# Designing a minibinder for Hcp1

The target is protein Hcp1 from a Rubrivivax species.

Target sequence: MAIKGAYGQEDFLLYLEGIKGESRNIKFPEQIEVESWSFGLSQTGSFGYGGAGGGAGKVQFKELSFVTKMCAASPKLQTACVTGQHIPKAILTCCKAGGSQQFPFYTVTLTDVLVSGYTIKAEGETVLPQDFVTLSFAKIEVAYSTQSAGGNMGAAIKAGWDLNRNAPV

Starting binder sequence: GERTFELSMSKDSEGDITLSFTYTTDKKTITLTFKYPKDDDDDDDDDEFLELMQRIFEKMLEILQDD

In silico complex, binder last:
Amino acid sequence: MAIKGAYGQEDFLLYLEGIKGESRNIKFPEQIEVESWSFGLSQTGSFGYGGAGGGAGKVQFKELSFVTKMCAASPKLQTACVTGQHIPKAILTCCKAGGSQQFPFYTVTLTDVLVSGYTIKAEGETVLPQDFVTLSFAKIEVAYSTQSAGGNMGAAIKAGWDLNRNAPV
Amino acid sequence: GERTFELSMSKDSEGDITLSFTYTTDKKTITLTFKYPKDDDDDDDDDEFLELMQRIFEKMLEILQDD
């Protein structure tokens, strides 16, 4: 009997090269289980400063933020922040329930990553602390995938930005 | 003026995904919030979520290319 939701939970899973979490997900073992995440970007007014068509030349990506419950990765995230440890690659995978297994519908890939911030917040007597973590990066690539009519992954739609070149990938 | 865009996702205690898109200028802040229940078995809802994600991302890129 197939139990609805037994394997079809929505998950955010973060791979950080060199830092293992506690995920027991069969597709994403030992990754960090993320409760929430965000990233943003801004475009400053410098494009109106002597360079009228240059909007594409002045994009800044904000750091990616994520929240996780204290886990096996937490001491290593703290050390990485304090020491400035270079992390060559990070991959955030967002999964949605689909049929008998999770479907990875959105992926954010970061290159040349640093843990730029680490904050611990604990409330209540028995609640595990939460880690509030920020990542800086040199390149970001995002991909989304649709599910085909047969239930298989469809073609991915990709986009990316290289912050060092200030150009798309 | 400066324009900022922020995309965030979170899971609530029921497992539902909340997606927020925030657009901020010097004059205003607009936040759009969408919630997608995990137990909704309507396949149309899944397609709408993915189409929304694609439209949001494409709009972000378009705005970055325009003044």

All structures and binding outcomes here come from computation, not from experiment.

## 1. Lys38→Ile

What happens when Lys38, in a binder loop, becomes hydrophobic isoleucine?

Prediction: Computed binding is about the same. Neither the starting design nor the mutant settles into a reliable position on the target, so there are no contacts to compare. The starting design remains the reference, the best so far.

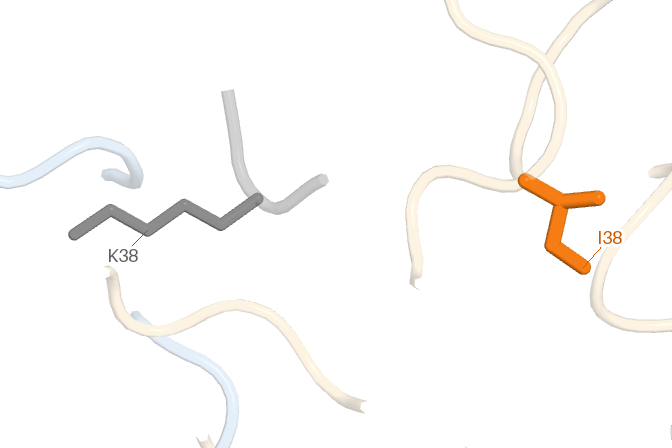
Lys38→Ile, with the old binder overlaid on the new pose and no target residue near enough to draw; close-ups show the old side chain in gray, the new in orange and target residues in blue. Dashes in these pictures mark polar contacts in a single prediction; a bond that most other predictions lack is treated as absent in the text.

## 2. Gly1→Asn

Does it matter if the binder begins with asparagine instead of glycine?

Prediction: The predicted effect is neutral. The flexible terminus acquires a polar side chain, but the binder's placement stays uncertain, and the substitution is dropped.

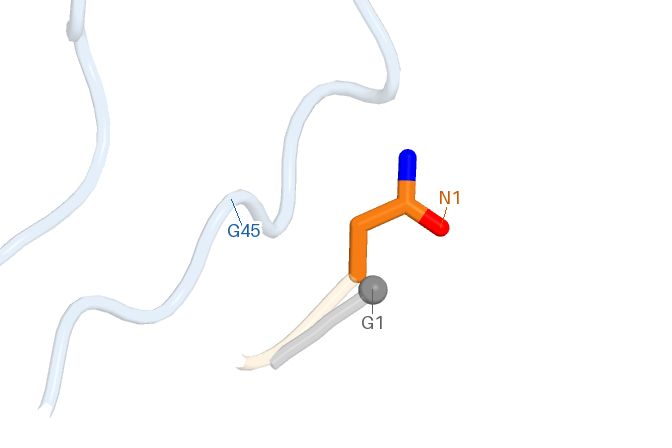
Gly1→Asn, shown with target Gly45.

## 3. Glu58→Pro

How does the design respond to proline in place of Glu58, within the binder's helix?

Prediction: Predicted affinity is essentially unchanged, and the reference stands. Proline usually disrupts helices, but with no credible complex before or after, this tie says little about whether the helix tolerates it.

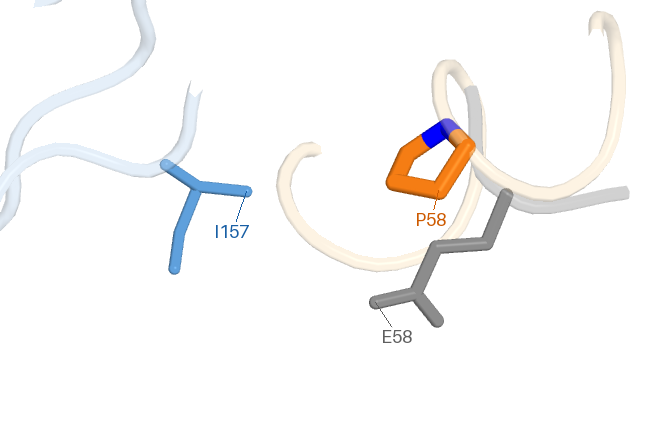
Glu58→Pro, shown with target Ile157.

## 4. Asp46→Ser

What follows from replacing Asp46, in the acidic early part of the binder's helix, with serine?

Prediction: Predicted binding stays level. Removing this negative charge leaves the docking unresolved, so no interaction can be assigned to either residue. Aspartate is kept.

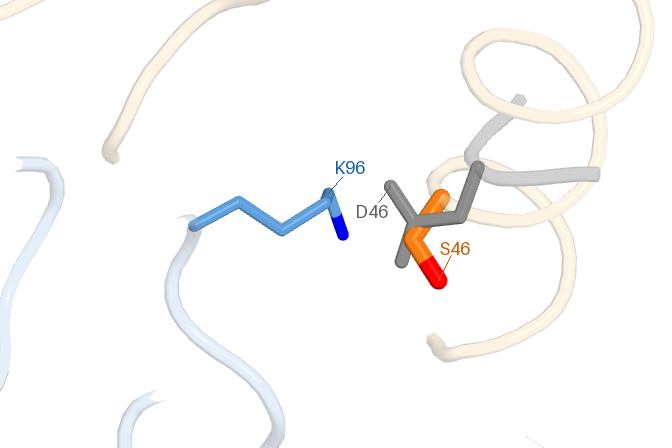
Asp46→Ser, shown with target Lys96.

## 5. Leu64→Ile

What does exchanging Leu64 for its isomer do near the end of the binder's helix?

Prediction: No real change in affinity is expected. The side chain differs in shape while remaining hydrophobic, and neither version gives a trustworthy binding mode. Leucine stays.

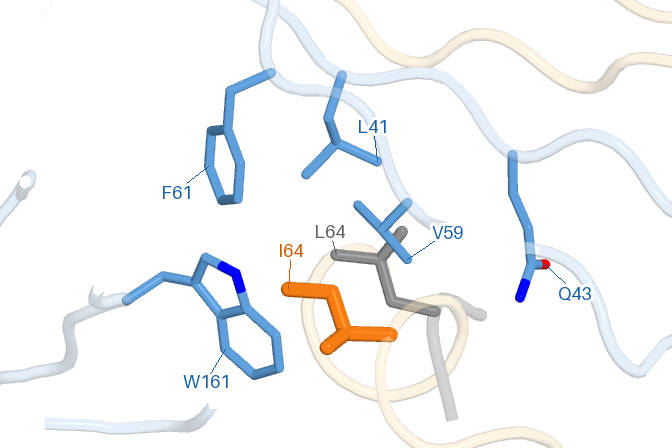
Leu64→Ile, shown with target Leu41, Gln43, Val59, Phe61 and Trp161.

## 6. Asp66→Lys

How does a charge reversal in the binder's C-terminal tail affect the design?

Prediction: Computed binding holds steady. With either charge at this position, the binder has no well-defined place on the target. The starting design is still the reference.

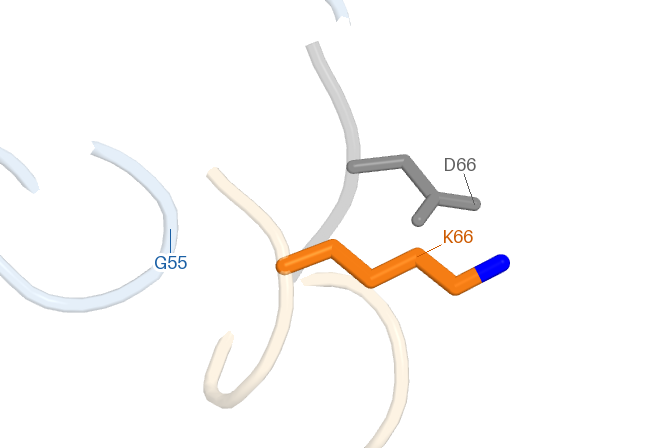
Asp66→Lys, shown with target Gly55.

## 7. Phe57→Gln

What comes of putting glutamine in place of aromatic Phe57 in the binder's helix?

Prediction: Predicted binding is far stronger, and the complex now has a well-defined arrangement. Gln57 lies against the target's Tyr144 and Ile157 and forms a hydrogen bond with the Ile157 backbone.

Exposed backbone on a target strand offers polar partners that a phenyl ring cannot satisfy. Glutamine probably suits the spot because its amide reaches that backbone while its carbon stem rests on neighbouring side chains. Relief from the ring's bulk may also contribute, though there is no reliable earlier complex to check. This mutant becomes the reference.

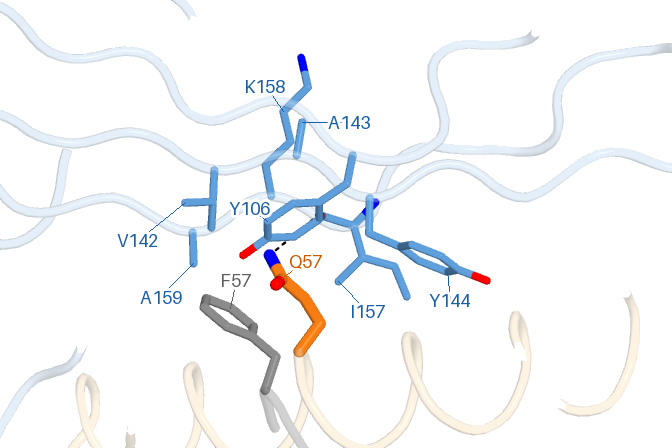
Phe57→Gln, shown with target residues including Tyr106, Val142, Tyr144 and Ile157.

## 8. Met60→Leu

One turn further along the binder's helix, what is the effect of changing Met60 to leucine?

Prediction: The substitution is expected to enhance affinity greatly. Methionine touches the target's Phe39, Leu41, Phe61 and Val142. Leucine keeps Phe39 and Val142, gives up Leu41 and Phe61, and picks up Ala159. Nearby, binder Leu64 gains contact with target Ala159 and Gly160, and binder Gln57 adds a hydrogen bond to target Tyr106, while binder Ile63 leaves target Leu41.

Both side chains suit a hydrophobic surface, so the difference is probably shape. Shorter, branched leucine may let the helix settle closer to the target strand carrying Ala159. Leu60 is carried forward alongside Gln57.

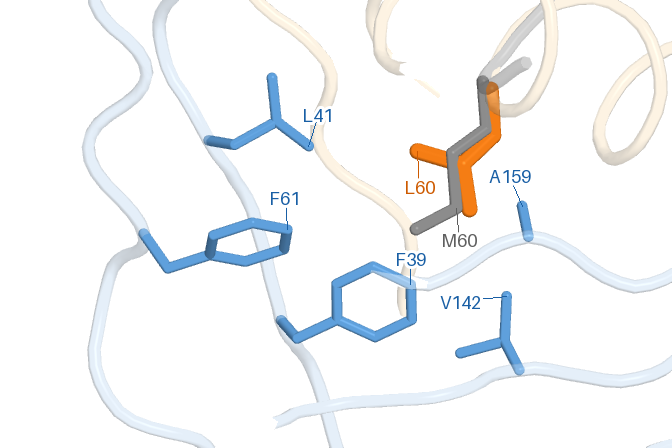
Met60→Leu, shown with target Phe39, Leu41, Phe61, Val142 and Ala159.

## 9. Asp41→Lys

What happens when Asp41, in the binder's aspartate-rich loop, takes a positive charge?

Prediction: Computed binding goes up. Neither residue makes a lasting contact with the target. Elsewhere, binder Asp46 loses its packing against target Lys96, and the hydrogen bond from binder Gln57 to target Tyr106 disappears.

These contacts do not explain the gain. Lysine might ease repulsion within the long run of aspartates, but that is conjecture. Lys41 joins Gln57 and Leu60 in the new reference.

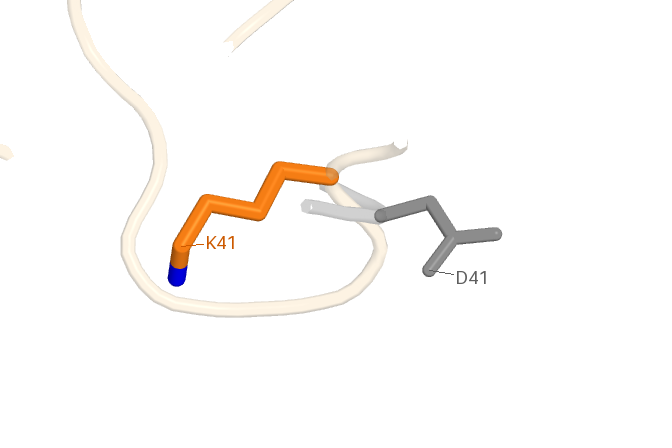
Asp41→Lys, with no target residue near enough to draw.

## 10. Tyr36→Asp

How does aspartate compare with Tyr36 on the binder's third strand?

Prediction: Predicted affinity is about equal. Tyrosine rests against the target's Lys96, whereas aspartate forms a salt bridge with it but also sits near the target's negatively charged Glu10. Binder Phe49 gains contact with Lys96, the Gln57 bond to target Tyr106 returns, and binder Asp67 makes a backbone hydrogen bond with target Gly55.

Attraction to the lysine may be offset by repulsion from the glutamate and by loss of the ring. A salt bridge has to be judged with its surroundings. The reference keeps tyrosine.

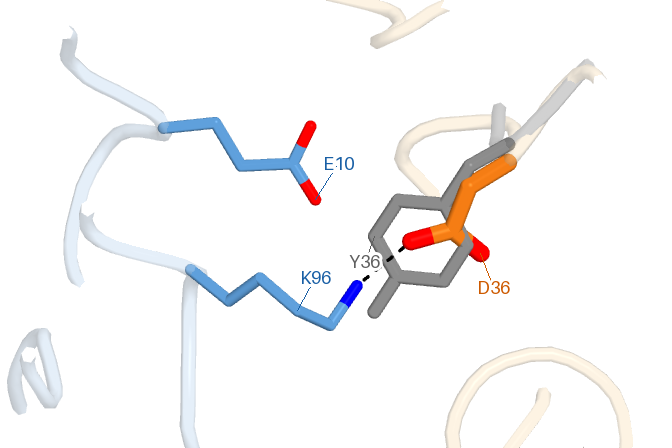
Tyr36→Asp, shown with target Glu10 and Lys96.

## 11. Phe5→Leu

What does leucine do in place of Phe5 on the binder's first strand?

Prediction: Predicted affinity is much lower. Phenylalanine contacts the target's Phe39 and Leu41, and its backbone hydrogen-bonds with that of Leu41. Leucine preserves both interactions with Leu41 but no longer reaches Phe39. Binder Leu64 also loses target Ala159. Added hydrogen bonds, from binder Lys11 to the target's Gln9 backbone and from binder Gln57 to target Tyr106, do not make up the difference.

The strand pairing survives here, so the likely problem is side-chain fit: the larger, flat ring seems necessary to cover this hydrophobic patch. Phe5 is retained.

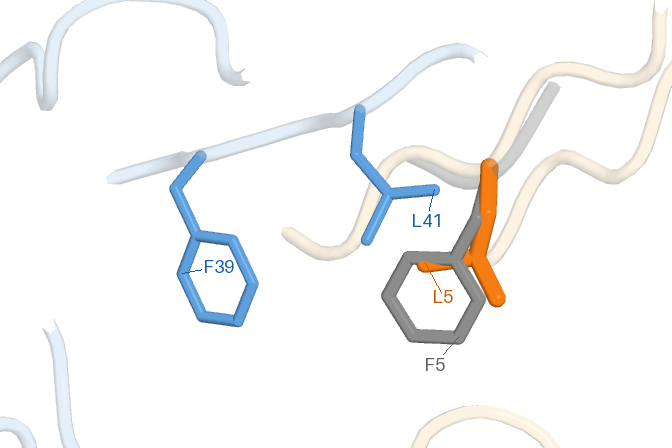
Phe5→Leu, shown with target Phe39 and Leu41.

## 12. Lys38→Ala

What is the result of trimming the binder's loop residue Lys38 to alanine?

Prediction: The predicted effect is negligible. Neither lysine nor alanine engages the target consistently, which suggests that this side chain contributes little to the interface. The reference is unchanged.

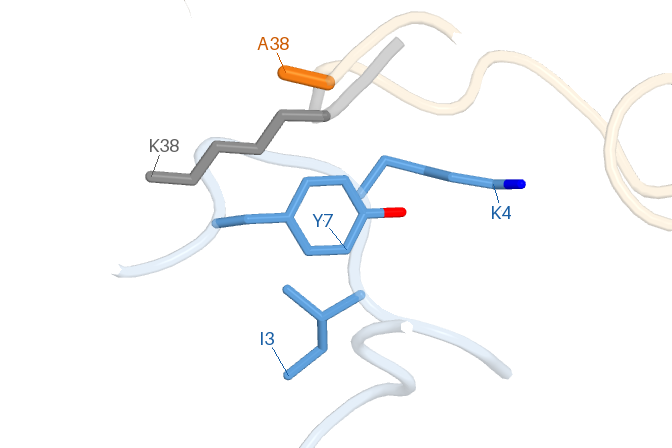
Lys38→Ala, shown with target Ile3, Lys4 and Tyr7.

## 13. Ile17→Pro

How does the binder's second strand respond when Ile17 becomes proline?

Prediction: Computed binding goes down sharply. Isoleucine sits against the target's Phe12, while proline touches Glu10 instead. Binder Gly1 loses its backbone hydrogen bond with target Gly45, and binder Leu50 loses contact with target Lys96, although binder Tyr36 gains a hydrogen bond to that lysine.

Isoleucine favors strands and is a good hydrophobic partner for an aromatic ring. Proline lacks a backbone NH and fits strands poorly, so it may distort the binder's sheet as well as abandon Phe12. This mutant cannot separate those causes. Ile17 stays.

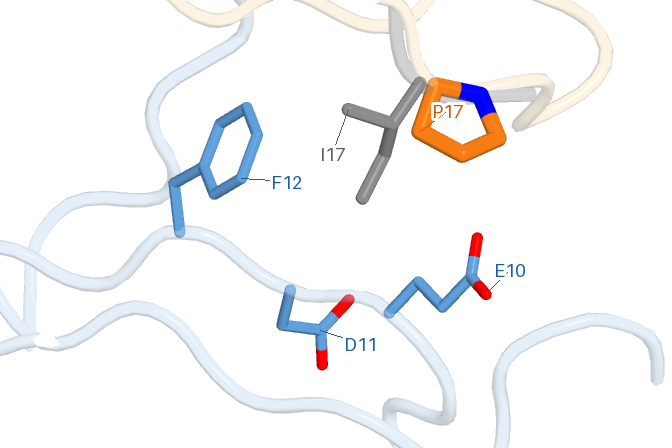
Ile17→Pro, shown with target Glu10, Asp11 and Phe12.

## 14. Tyr36→Phe

What changes when the binder's Tyr36 keeps its ring but loses its hydroxyl?

Prediction: Predicted binding is weaker. Phenylalanine still lies against the target's Lys96. Binder Glu2 gains contact with target Ser42, and binder Gln57 again bonds to target Tyr106, so the contacts offer no clear explanation.

Since aspartate roughly matches tyrosine here and phenylalanine falls short, a polar group may be preferable beside the charged Lys96. The reference shows no steady hydrogen bond from Tyr36 to the target, however, so this reading is tentative. Tyrosine is kept.

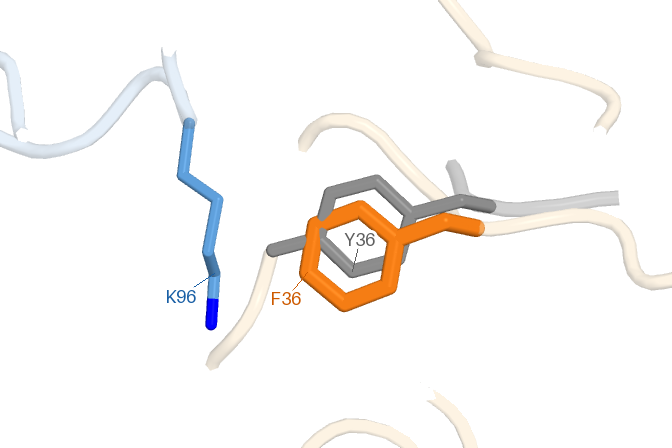
Tyr36→Phe, shown with target Lys96.

## 15. Leu64→Ile

How does isoleucine at binder position 64 fare in a reference that now carries Phe57→Gln/Met60→Leu/Asp41→Lys?

Prediction: This time the substitution is expected to reduce affinity greatly. Leucine contacts the target's Phe61, Ala159, Gly160 and Trp161. Isoleucine keeps the aromatic partners but trades Ala159 and Gly160 for Pro168. The bond from binder Gln57 to target Tyr106 reappears here too, so it is a poor guide to outcome.

Isoleucine branches closer to the backbone, which probably spoils the fit against Ala159 and Gly160 and is also less favorable in a helix. The tie in mutant 5 likely reflects the absence of a defined interface to disturb. Leu64 remains.

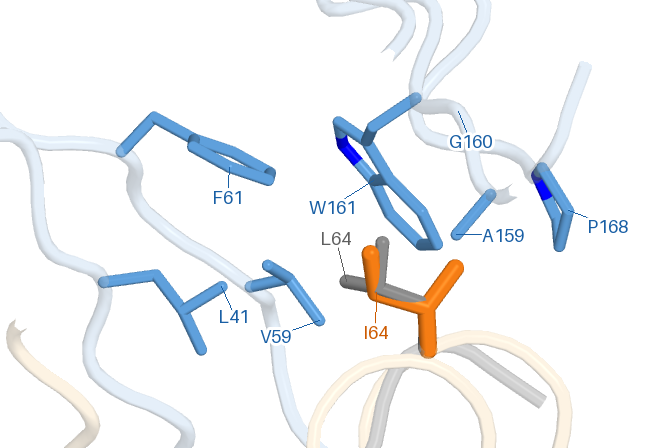
Leu64→Ile, shown with target residues including Phe61, Ala159, Gly160, Trp161 and Pro168.

## 16. Glu51→Arg

What does reversing the charge of Glu51 in the binder's helix do?

Prediction: Computed binding is much the same. Glutamate only grazes the target's Tyr144, and arginine finds no persistent partner. The position appears too peripheral for its charge to matter much, and the substitution is not adopted.

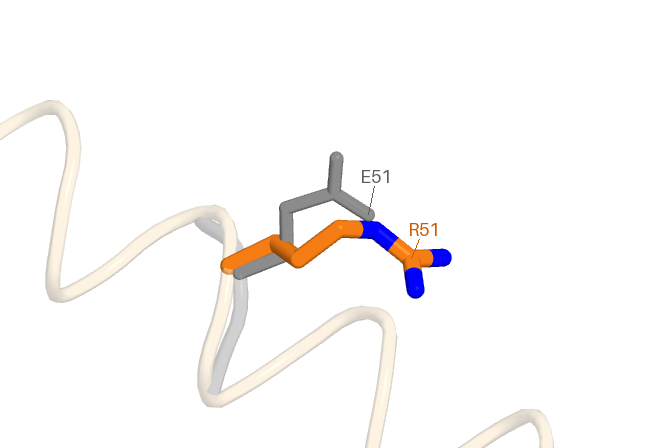
Glu51→Arg, with no target residue near enough to draw.

## 17. Ser10→Asn

How does asparagine compare with Ser10 on the binder's first strand?

Prediction: Predicted affinity stays about level. Both residues touch the target's Ser36, while in the mutant binder Leu50 loses contact with target Tyr144. Either small polar side chain seems adequate opposite a serine. The reference keeps Ser10.

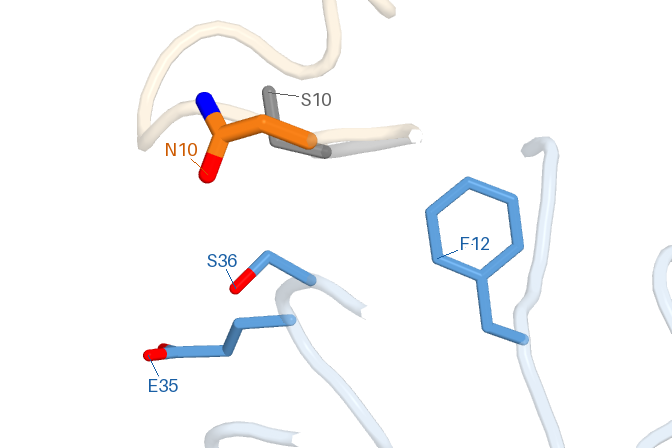
Ser10→Asn, shown with target Phe12, Glu35 and Ser36.

## 18. Glu2→Asp

What follows from shortening Glu2, at the start of the binder's first strand, to aspartate?

Prediction: The predicted effect is neutral. Both side chains contact the target's Thr44. Aspartate adds a hydrogen bond to the backbone of target Gly45, while binder Gly1 loses its own backbone bond to that residue. The gain and loss plausibly cancel, and glutamate is retained.

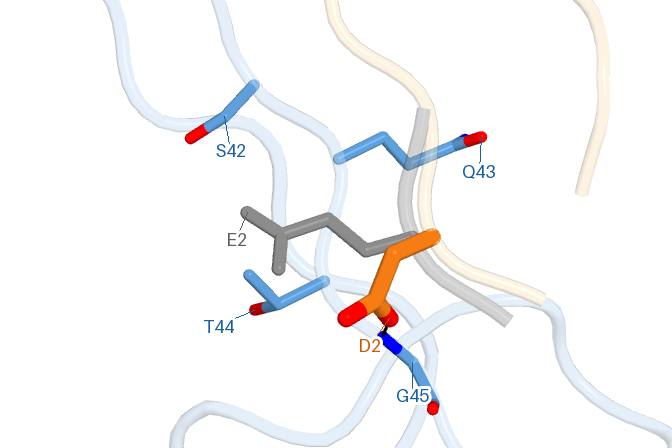
Glu2→Asp, shown with target Ser42, Gln43, Thr44 and Gly45.

## The best design and what the target wants

The best design is mutant 9, carrying Phe57→Gln/Met60→Leu/Asp41→Lys. Its predicted binding is far stronger than that of the starting design, and its interface is modelled with confidence.

Final binder sequence: GERTFELSMSKDSEGDITLSFTYTTDKKTITLTFKYPKDDKDDDDDDEFLELMQRIQEKLLEILQDD

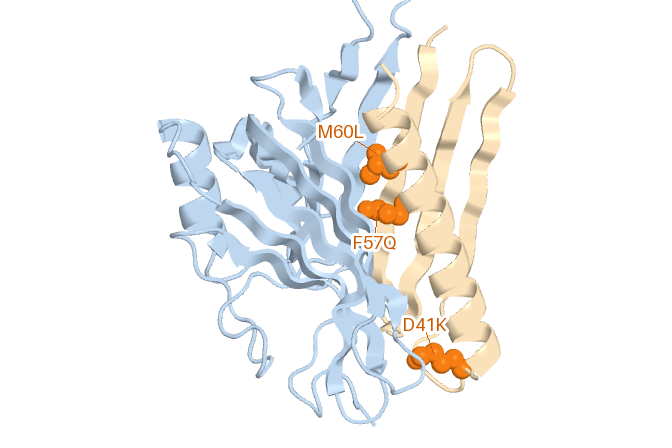
The whole final complex, with the target in pale blue, the binder in pale orange and the side chains that differ from the start as orange spheres.

The predictions favor a binder strand that pairs, backbone to backbone, with the target's stretch from Glu35 to Gly45. Along it, binder Phe5, Leu7 and Met9 cover a hydrophobic surface that includes target Trp37, Phe39, Leu41 and Phe105. Only Phe5 is tested among these, and its aromatic ring is preferred to leucine. On the second strand, hydrophobic Ile17 meets target Phe12.

On the helix, the predictions favor glutamine at 57, where it hydrogen-bonds to the backbones of target Val142 and Ile157. They favor leucine at 60, against target Phe39, Val142 and Ala159, and again at 64, between target Phe61 and the Ala159 to Trp161 segment. Beside target Lys96, binder position 36 seems to want a polar group. Lysine is favored at binder position 41 for unclear reasons, while positions 2, 10, 38 and 51 tolerate the changes tried.

The predictions argue against phenylalanine at binder positions 36 and 57, leucine at 5, proline at 17, methionine at 60 and isoleucine at 64. At this target's hydrophobic sites, they favor matching the shape of the side chain as well as its chemistry.